The target is a DUF1851 domain-containing protein from Burkholderiales.

Target sequence: MQDLTVAFDVGQRDTLLADWQWLIGKHRLPILFTASGNAFVQDVNDGSIHLLDTGEGRLKPACDSADQLRHLLDDVNFVIAHFDVNAIGQLKSEGRELAAGQVWSFIHPPVLGGSFDTDNYEPTDLAVHFSIQGQIHRQVKDLPDGAAISSIQLK

Starting nanobody, numbered sequentially along the chain: QVQLQESGGGLVQAGGSLRLSCAASGRTFSRYSMGWFRQAPGKEREFVAAIGLSDGSANYADSVKGRFTISRDNAKNTVYLQMNSLKPEDTAVYYCAAFGYPDGPELYVYWGQGTQVTVSS

The predicted pose of the binder on its target:
């Protein structure tokens, strides 16, 4: 039904991305969640919009304002590029669906060697997805290439 | 809500042409951006072509530029994919997609059931 976006409880807006504050800071809050487990966040100081990519663990510039984002969402090319439409369509053809408040999350996070193929996705509660991925990326962000990872601590 | 039905698939020789149609049922076809996607056996679904609310907003995957043309006829609630100079690698199930905001602020995608295109060498 809402195949590209996932509604969230506005009362949880300030806490949903708490485990990503090391990357997004304290002044960026979610305004839109994607079914593929990413988020558009707005800087409350200047209104700028970034995409939080939970697969790569990166914060990517998107546009200058919420109004500009709204216009971009009417551009089908922007939607195809940022909402993982290929993967979403493939998952639906496999008979797989999300429940309300869920996103497609990683069985094995790509930063730990998992793929971006649809067989590596599972339905996961929105808050759980962002918390787990934020904790994992925080712990691995400063590791040099080829460094051994002895353990990841999840809370 | 929107329902999509593809037609026009089939078996064709390499170098040949096919025209796919996607008929939309529902109240407001003209409010939807439309697209074609395809998926070959054992491969991931891939974008083929998209068109916004007017014909001037068409865009194509690099692999089909110059060979495929997307168009829409809002009076008939139909989107088309003209496929020329077909190659065996174009063999796939082709899916029609509709993008829009039918009942509120949330962005939706609707998928058709797909139509098989087979290009023999």

All structures and binding outcomes described here are computed predictions, and none has been measured in an experiment.

The first design changes binder isoleucine 51 to methionine in CDR2, and phenylalanine 99 to leucine and leucine 107 to phenylalanine in CDR3. It comes out far behind the starting nanobody, the initial baseline, in the prediction. In the baseline, Phe99 lies against target Leu4, Val76, Val79 and Val85, Leu107 meets target Leu4 and Val79, and Ile51 only grazes target Val76. Reshaping this hydrophobic cluster may spoil its fit, but the variant cannot be placed reliably.

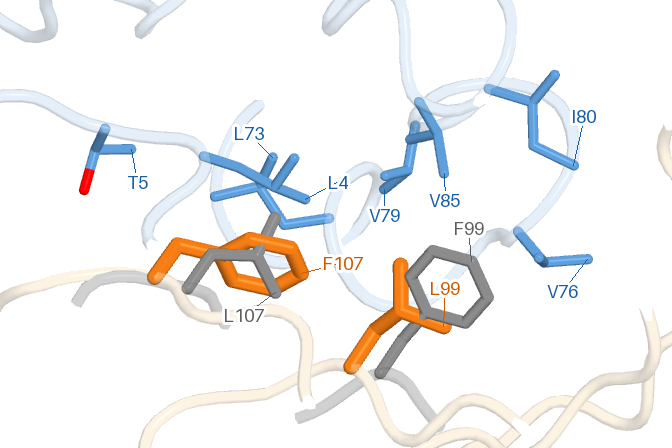
Leucine 107 to phenylalanine and phenylalanine 99 to leucine, with old side chains gray, new ones orange and target residues, including Leu4, Val76 and Val79, blue. Throughout, dashed lines are the polar contacts of just the one model drawn; the text goes by what most predictions agree on, which may be fewer bonds.

Changing glycine 52 to arginine in CDR2, with tyrosine 101 to phenylalanine and leucine 107 to phenylalanine in CDR3, is expected to reduce affinity sharply. Gly52 sits at the edge of target Val76, where arginine may lack room, and Tyr101 hydrogen-bonds to the backbone of target Leu73. No dependable complex emerges to show which replacement is responsible.

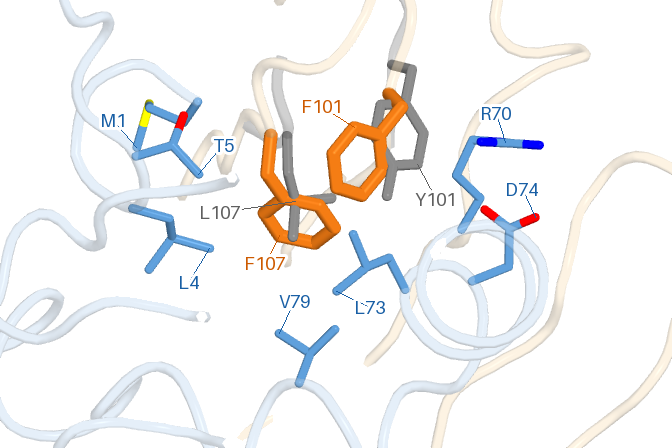
Leucine 107 to phenylalanine and tyrosine 101 to phenylalanine, with target Leu4, Leu73, Asp74 and Val79.

A CDR3 design combining tyrosine 101 to leucine, glutamate 106 to isoleucine and valine 109 to leucine also falls far behind in the prediction. Aliphatic side chains cannot reproduce the hydrogen bonds from Tyr101 to target Leu73 or from Glu106 to target Thr5, and leucine adds bulk where Val109 meets target Leu4. The binding mode is uncertain, so these remain possible causes.

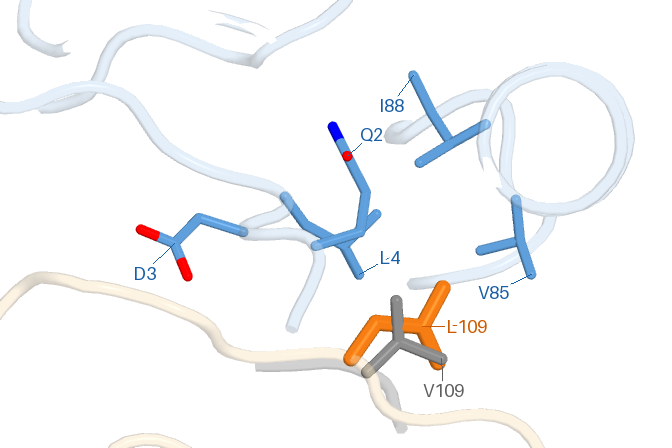
Valine 109 to leucine, with target Gln2, Asp3, Leu4, Val85 and Ile88.

Phenylalanine 99 to asparagine, tyrosine 101 to tryptophan and tyrosine 108 to valine are together expected to hurt greatly. Asparagine puts a small polar group where Phe99 covers hydrophobic target residues, and valine removes the ring resting on target Met1 and Gln2. Losing that packing is a plausible cost, though the model again finds no trustworthy placement.

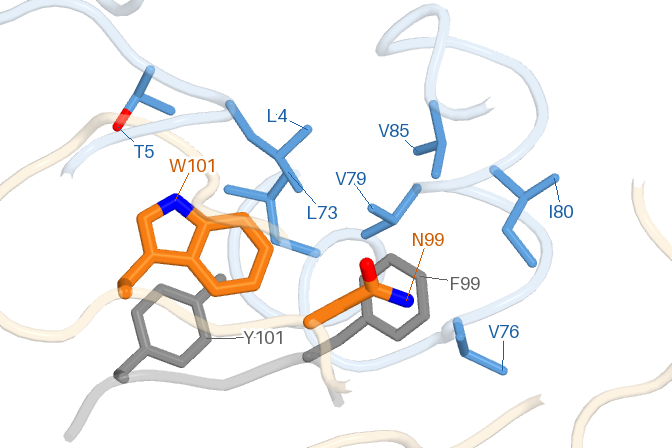
Tyrosine 101 to tryptophan and phenylalanine 99 to asparagine, laid onto the baseline pose near target Leu4, Leu73, Val76 and Val85.

The next design changes leucine 53 to tryptophan in CDR2, and glutamate 106 to valine and tyrosine 108 to lysine in CDR3. It comes out ahead in the prediction and becomes the baseline. Lys108 keeps the contact with target Met1 and forms a salt bridge with target Asp3. Val106 gives up the hydrogen bond to target Thr5 and rests against that same aspartate. Trp53 brushes target Asp74, whereas leucine has no consistent partner. Removing a negative charge and adding a positive one near target Asp3 probably contributes, although no replacement is tested separately.

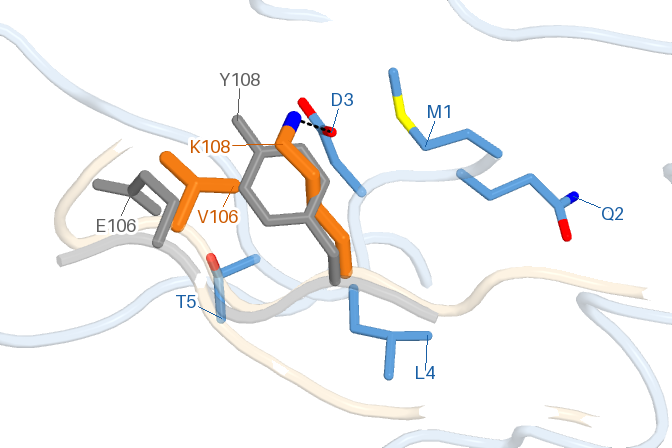
Tyrosine 108 to lysine and glutamate 106 to valine, beside target Met1 through Thr5.

On this baseline, leucine 107 to isoleucine alone is expected to reduce affinity and is not kept. Both residues pair their backbone with target Leu4 and contact target Leu4 and Val79. Isoleucine also reaches target Thr5, Leu73 and Phe83, so the contacts do not explain the loss. Touching more of the target does not ensure a better prediction.

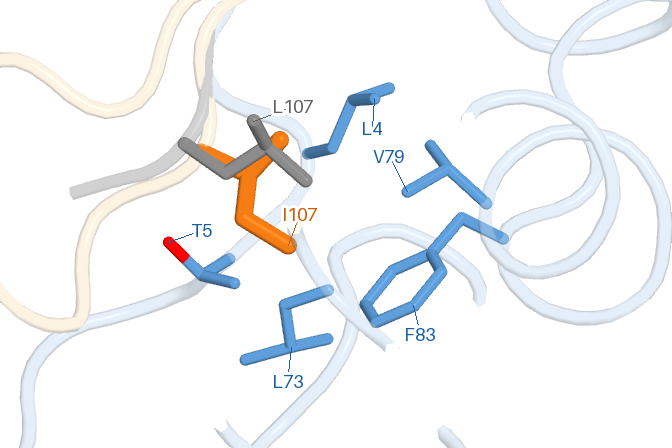
Leucine 107 to isoleucine, among target Leu4, Thr5, Leu73, Val79 and Phe83.

With alanine 50 to arginine and glycine 52 to isoleucine in CDR2, plus tyrosine 110 to phenylalanine in CDR3, the design lands far behind in the prediction. The nanobody adopts a different pose: positions 50 and 52 leave target Val76 for target Asp14, whose backbone accepts a hydrogen bond from Arg50, and position 110 loses target Met1. The shift suggests that the original arrangement cannot accommodate the enlarged CDR2 pair.

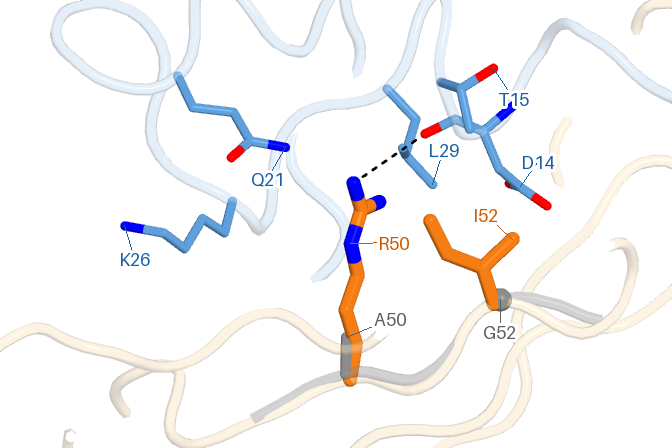
Alanine 50 to arginine and glycine 52 to isoleucine, with the old binder laid onto the new pose near target Asp14, Thr15 and Gln21.

Serine 33 to alanine in CDR1, asparagine 59 to histidine in CDR2 and tyrosine 101 to proline leave the prediction about level, and the baseline stands. Ala33 retains the contact with target Val76, while His59 stays against target Asn77 without the former hydrogen bond. Tyr101 only skims target Leu73 and Asp74 in this baseline, which may be why proline can give up those contacts at little apparent cost.

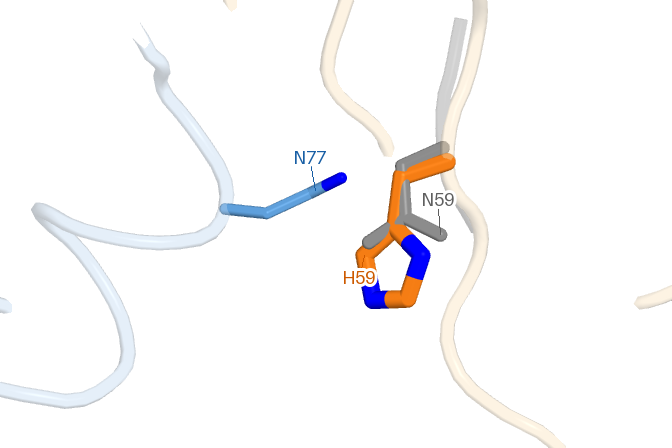
Asparagine 59 to histidine, beside target Asn77.

Combining serine 33 to tyrosine with proline 105 to glycine and leucine 107 to glycine is expected to hurt severely. Tyr33 adds target Asp74 to its Val76 contact. Gly107 keeps the backbone pairing with target Leu4 but has no side chain to cover target Leu4 and Val79, and binder Phe99 also loses hold of Leu4. Although Pro105 has no stable target contact here, two glycines could loosen CDR3 and compound the lost packing.

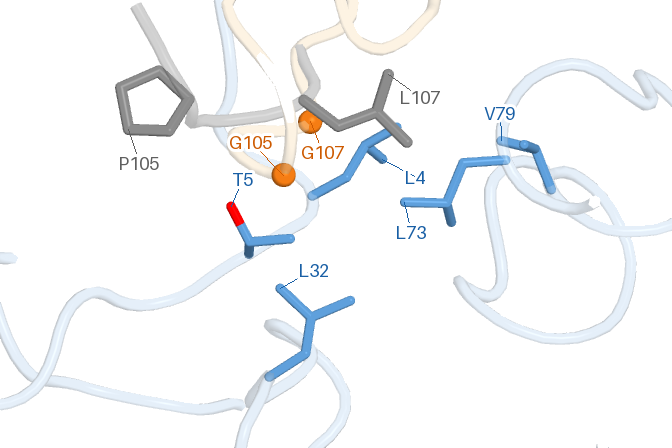
Leucine 107 to glycine and proline 105 to glycine, with target Leu4, Thr5, Leu32, Leu73 and Val79.

Serine 33 to methionine alone comes out about even in the prediction and is not adopted. The longer side chain extends from target Val76 to Asp74 and Asp75, but nonpolar contact with these acidic residues may offer little.

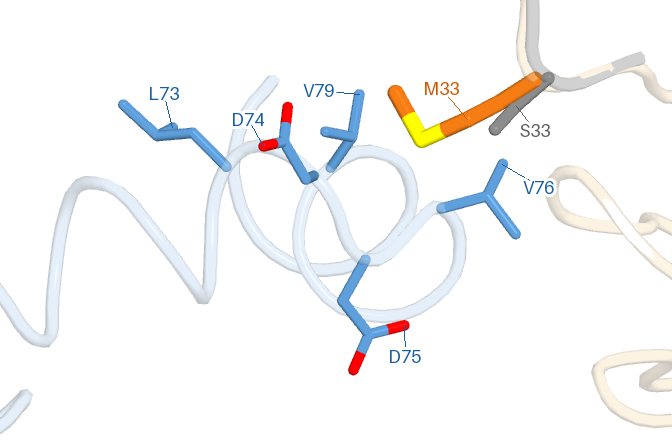
Serine 33 to methionine, near target Asp74, Asp75 and Val76.

Glycine 100 to serine, in CDR3, is expected to enhance affinity and is carried into the baseline. Neither residue has a persistent contact with the target. Elsewhere, binder Trp53 now packs against and hydrogen-bonds to target Asp74, and Phe99 reaches target Ile80, while Val106 loses target Asp3. The benefit belongs to this single replacement and appears indirect, perhaps because serine restricts the loop to a more suitable shape.

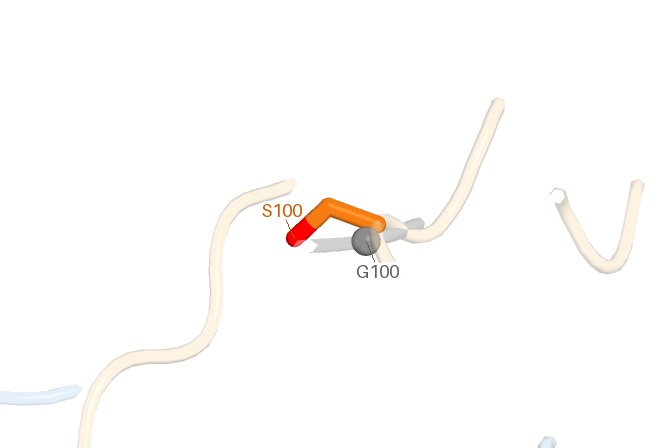
Glycine 100 to serine, with no target residue close enough to be drawn.

Changing proline 105 to lysine makes little predicted difference, so proline stays. In the current baseline its backbone hydrogen-bonds to target Thr5, which lysine merely grazes. Binder Val106 regains contact with target Asp3, possibly offsetting the loss.

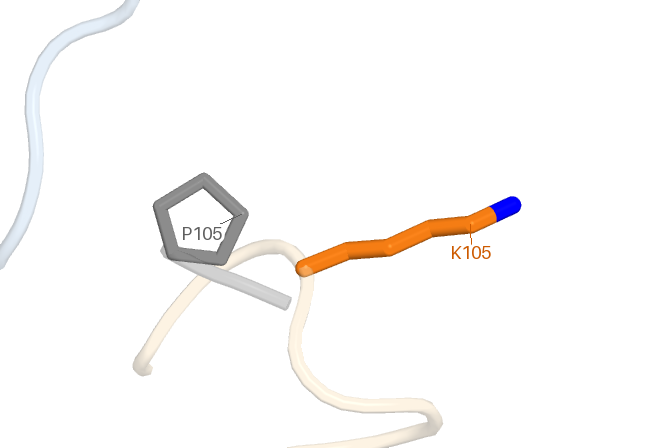
Proline 105 to lysine, with the old binder laid onto the new pose and no target residue near enough to draw.

Arginine 31 to isoleucine in CDR1, together with proline 105 to tyrosine and lysine 108 to arginine, roughly ties with the baseline in the prediction and is not retained. Tyr105 spreads over target Ile31, Leu32, Leu69, Arg70 and Leu73 and hydrogen-bonds to that arginine. Arg108 preserves the salt bridge to target Asp3, but the one between binder Arg31 and target Asp74 disappears. The gain and the loss may cancel.

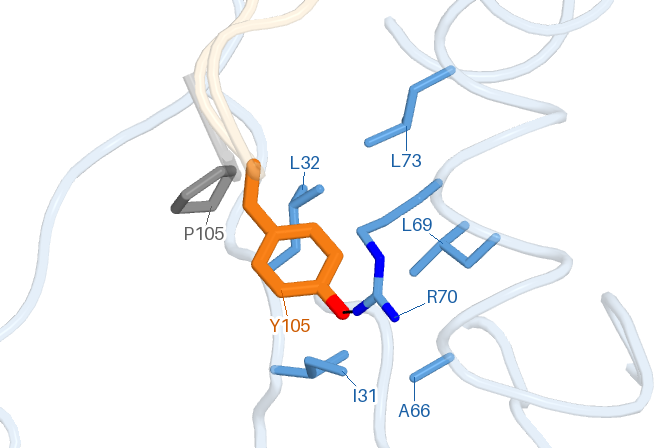
Proline 105 to tyrosine, with target Ile31, Leu32, Leu69, Arg70 and Leu73.

A design with glycine 104 to alanine, lysine 108 to arginine and tyrosine 110 to glutamine is expected neither to help nor to hurt appreciably, leaving the baseline in place. Position 104 trades a faint contact with target Leu73 for packing against target Arg70. Arg108 again pairs with target Asp3, and Gln110 stays on target Met1 while adding a hydrogen bond to its backbone. The target's N-terminus seems to accept different side chains that preserve these interactions.

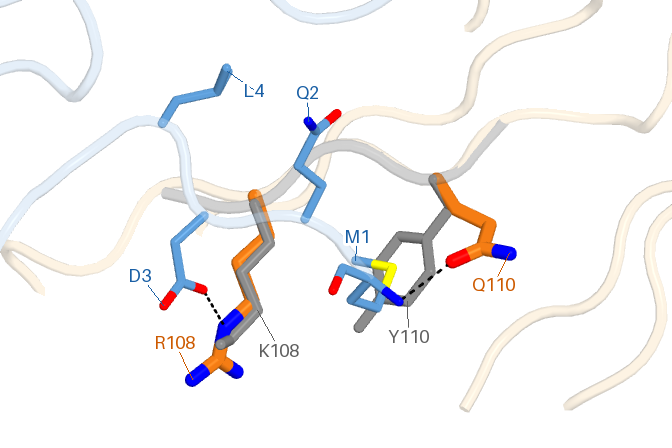
Lysine 108 to arginine and tyrosine 110 to glutamine, beside target Met1 through Leu4.

Serine 33 to glycine, leucine 107 to phenylalanine and tyrosine 110 to asparagine put the design far behind in the prediction. Gly33 scarcely reaches target Val76, and Phe107 loses leucine's contacts with target Leu73 and Phe83, though Asn110 remains on target Met1. Binder Trp53 also leaves target Asp74, and framework Arg45 loses its hydrogen bond to target Gly89. Every design containing Phe107 fares badly, which suggests a poor fit, but that replacement is never made alone.

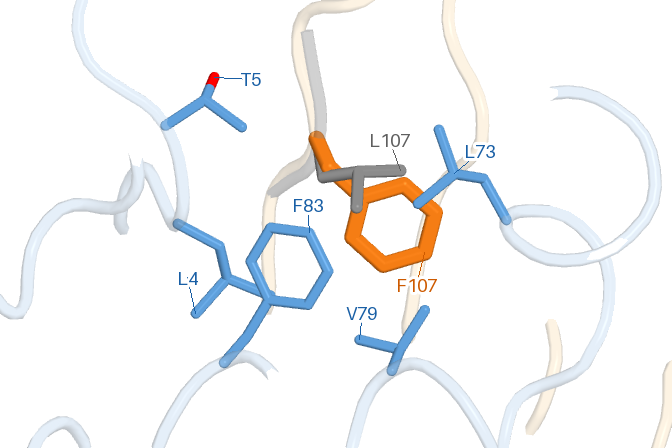
Leucine 107 to phenylalanine, among target Leu4, Thr5, Leu73, Val79 and Phe83.

The best design overall carries leucine 53 to tryptophan, glycine 100 to serine, glutamate 106 to valine and tyrosine 108 to lysine. It comes out far ahead of the starting nanobody in the prediction, with a confidently modelled interface.

Final sequence: QVQLQESGGGLVQAGGSLRLSCAASGRTFSRYSMGWFRQAPGKEREFVAAIGWSDGSANYADSVKGRFTISRDNAKNTVYLQMNSLKPEDTAVYYCAAFSYPDGPVLKVYWGQGTQVTVSS

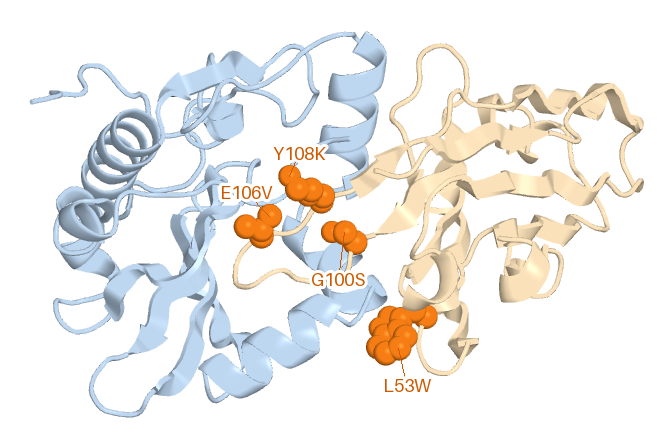
The whole final complex, with the target pale blue, the binder pale orange and side chains that differ from the start as orange spheres.

The predictions favor a binder that covers the target's hydrophobic surface with Phe99, against target Val76, Val79, Ile80 and Val85, and Leu107, against target Leu4, Leu73, Val79 and Phe83. Framework Phe37, Arg45, Phe47 and Trp111 extend the interface along the target's helical surface, though none is varied here. Binder positions 107 and 109 pair their backbones with the target's N-terminal segment.

Around this core, the favored combination has a positive side chain at 108, lysine or arginine, facing target Asp3, an uncharged valine at 106, and Trp53 and Arg31 at target Asp74. Serine is preferred to glycine at 100, probably for loop shape. Position 33 tolerates methionine and position 105 lysine, without predicted gain.

The predictions argue against replacing Leu107, even with isoleucine. Less certainly, because the evidence comes from combined replacements, they also argue against shrinking Phe99, adding glycines to CDR3 and placing bulky side chains at binder positions 50 and 52.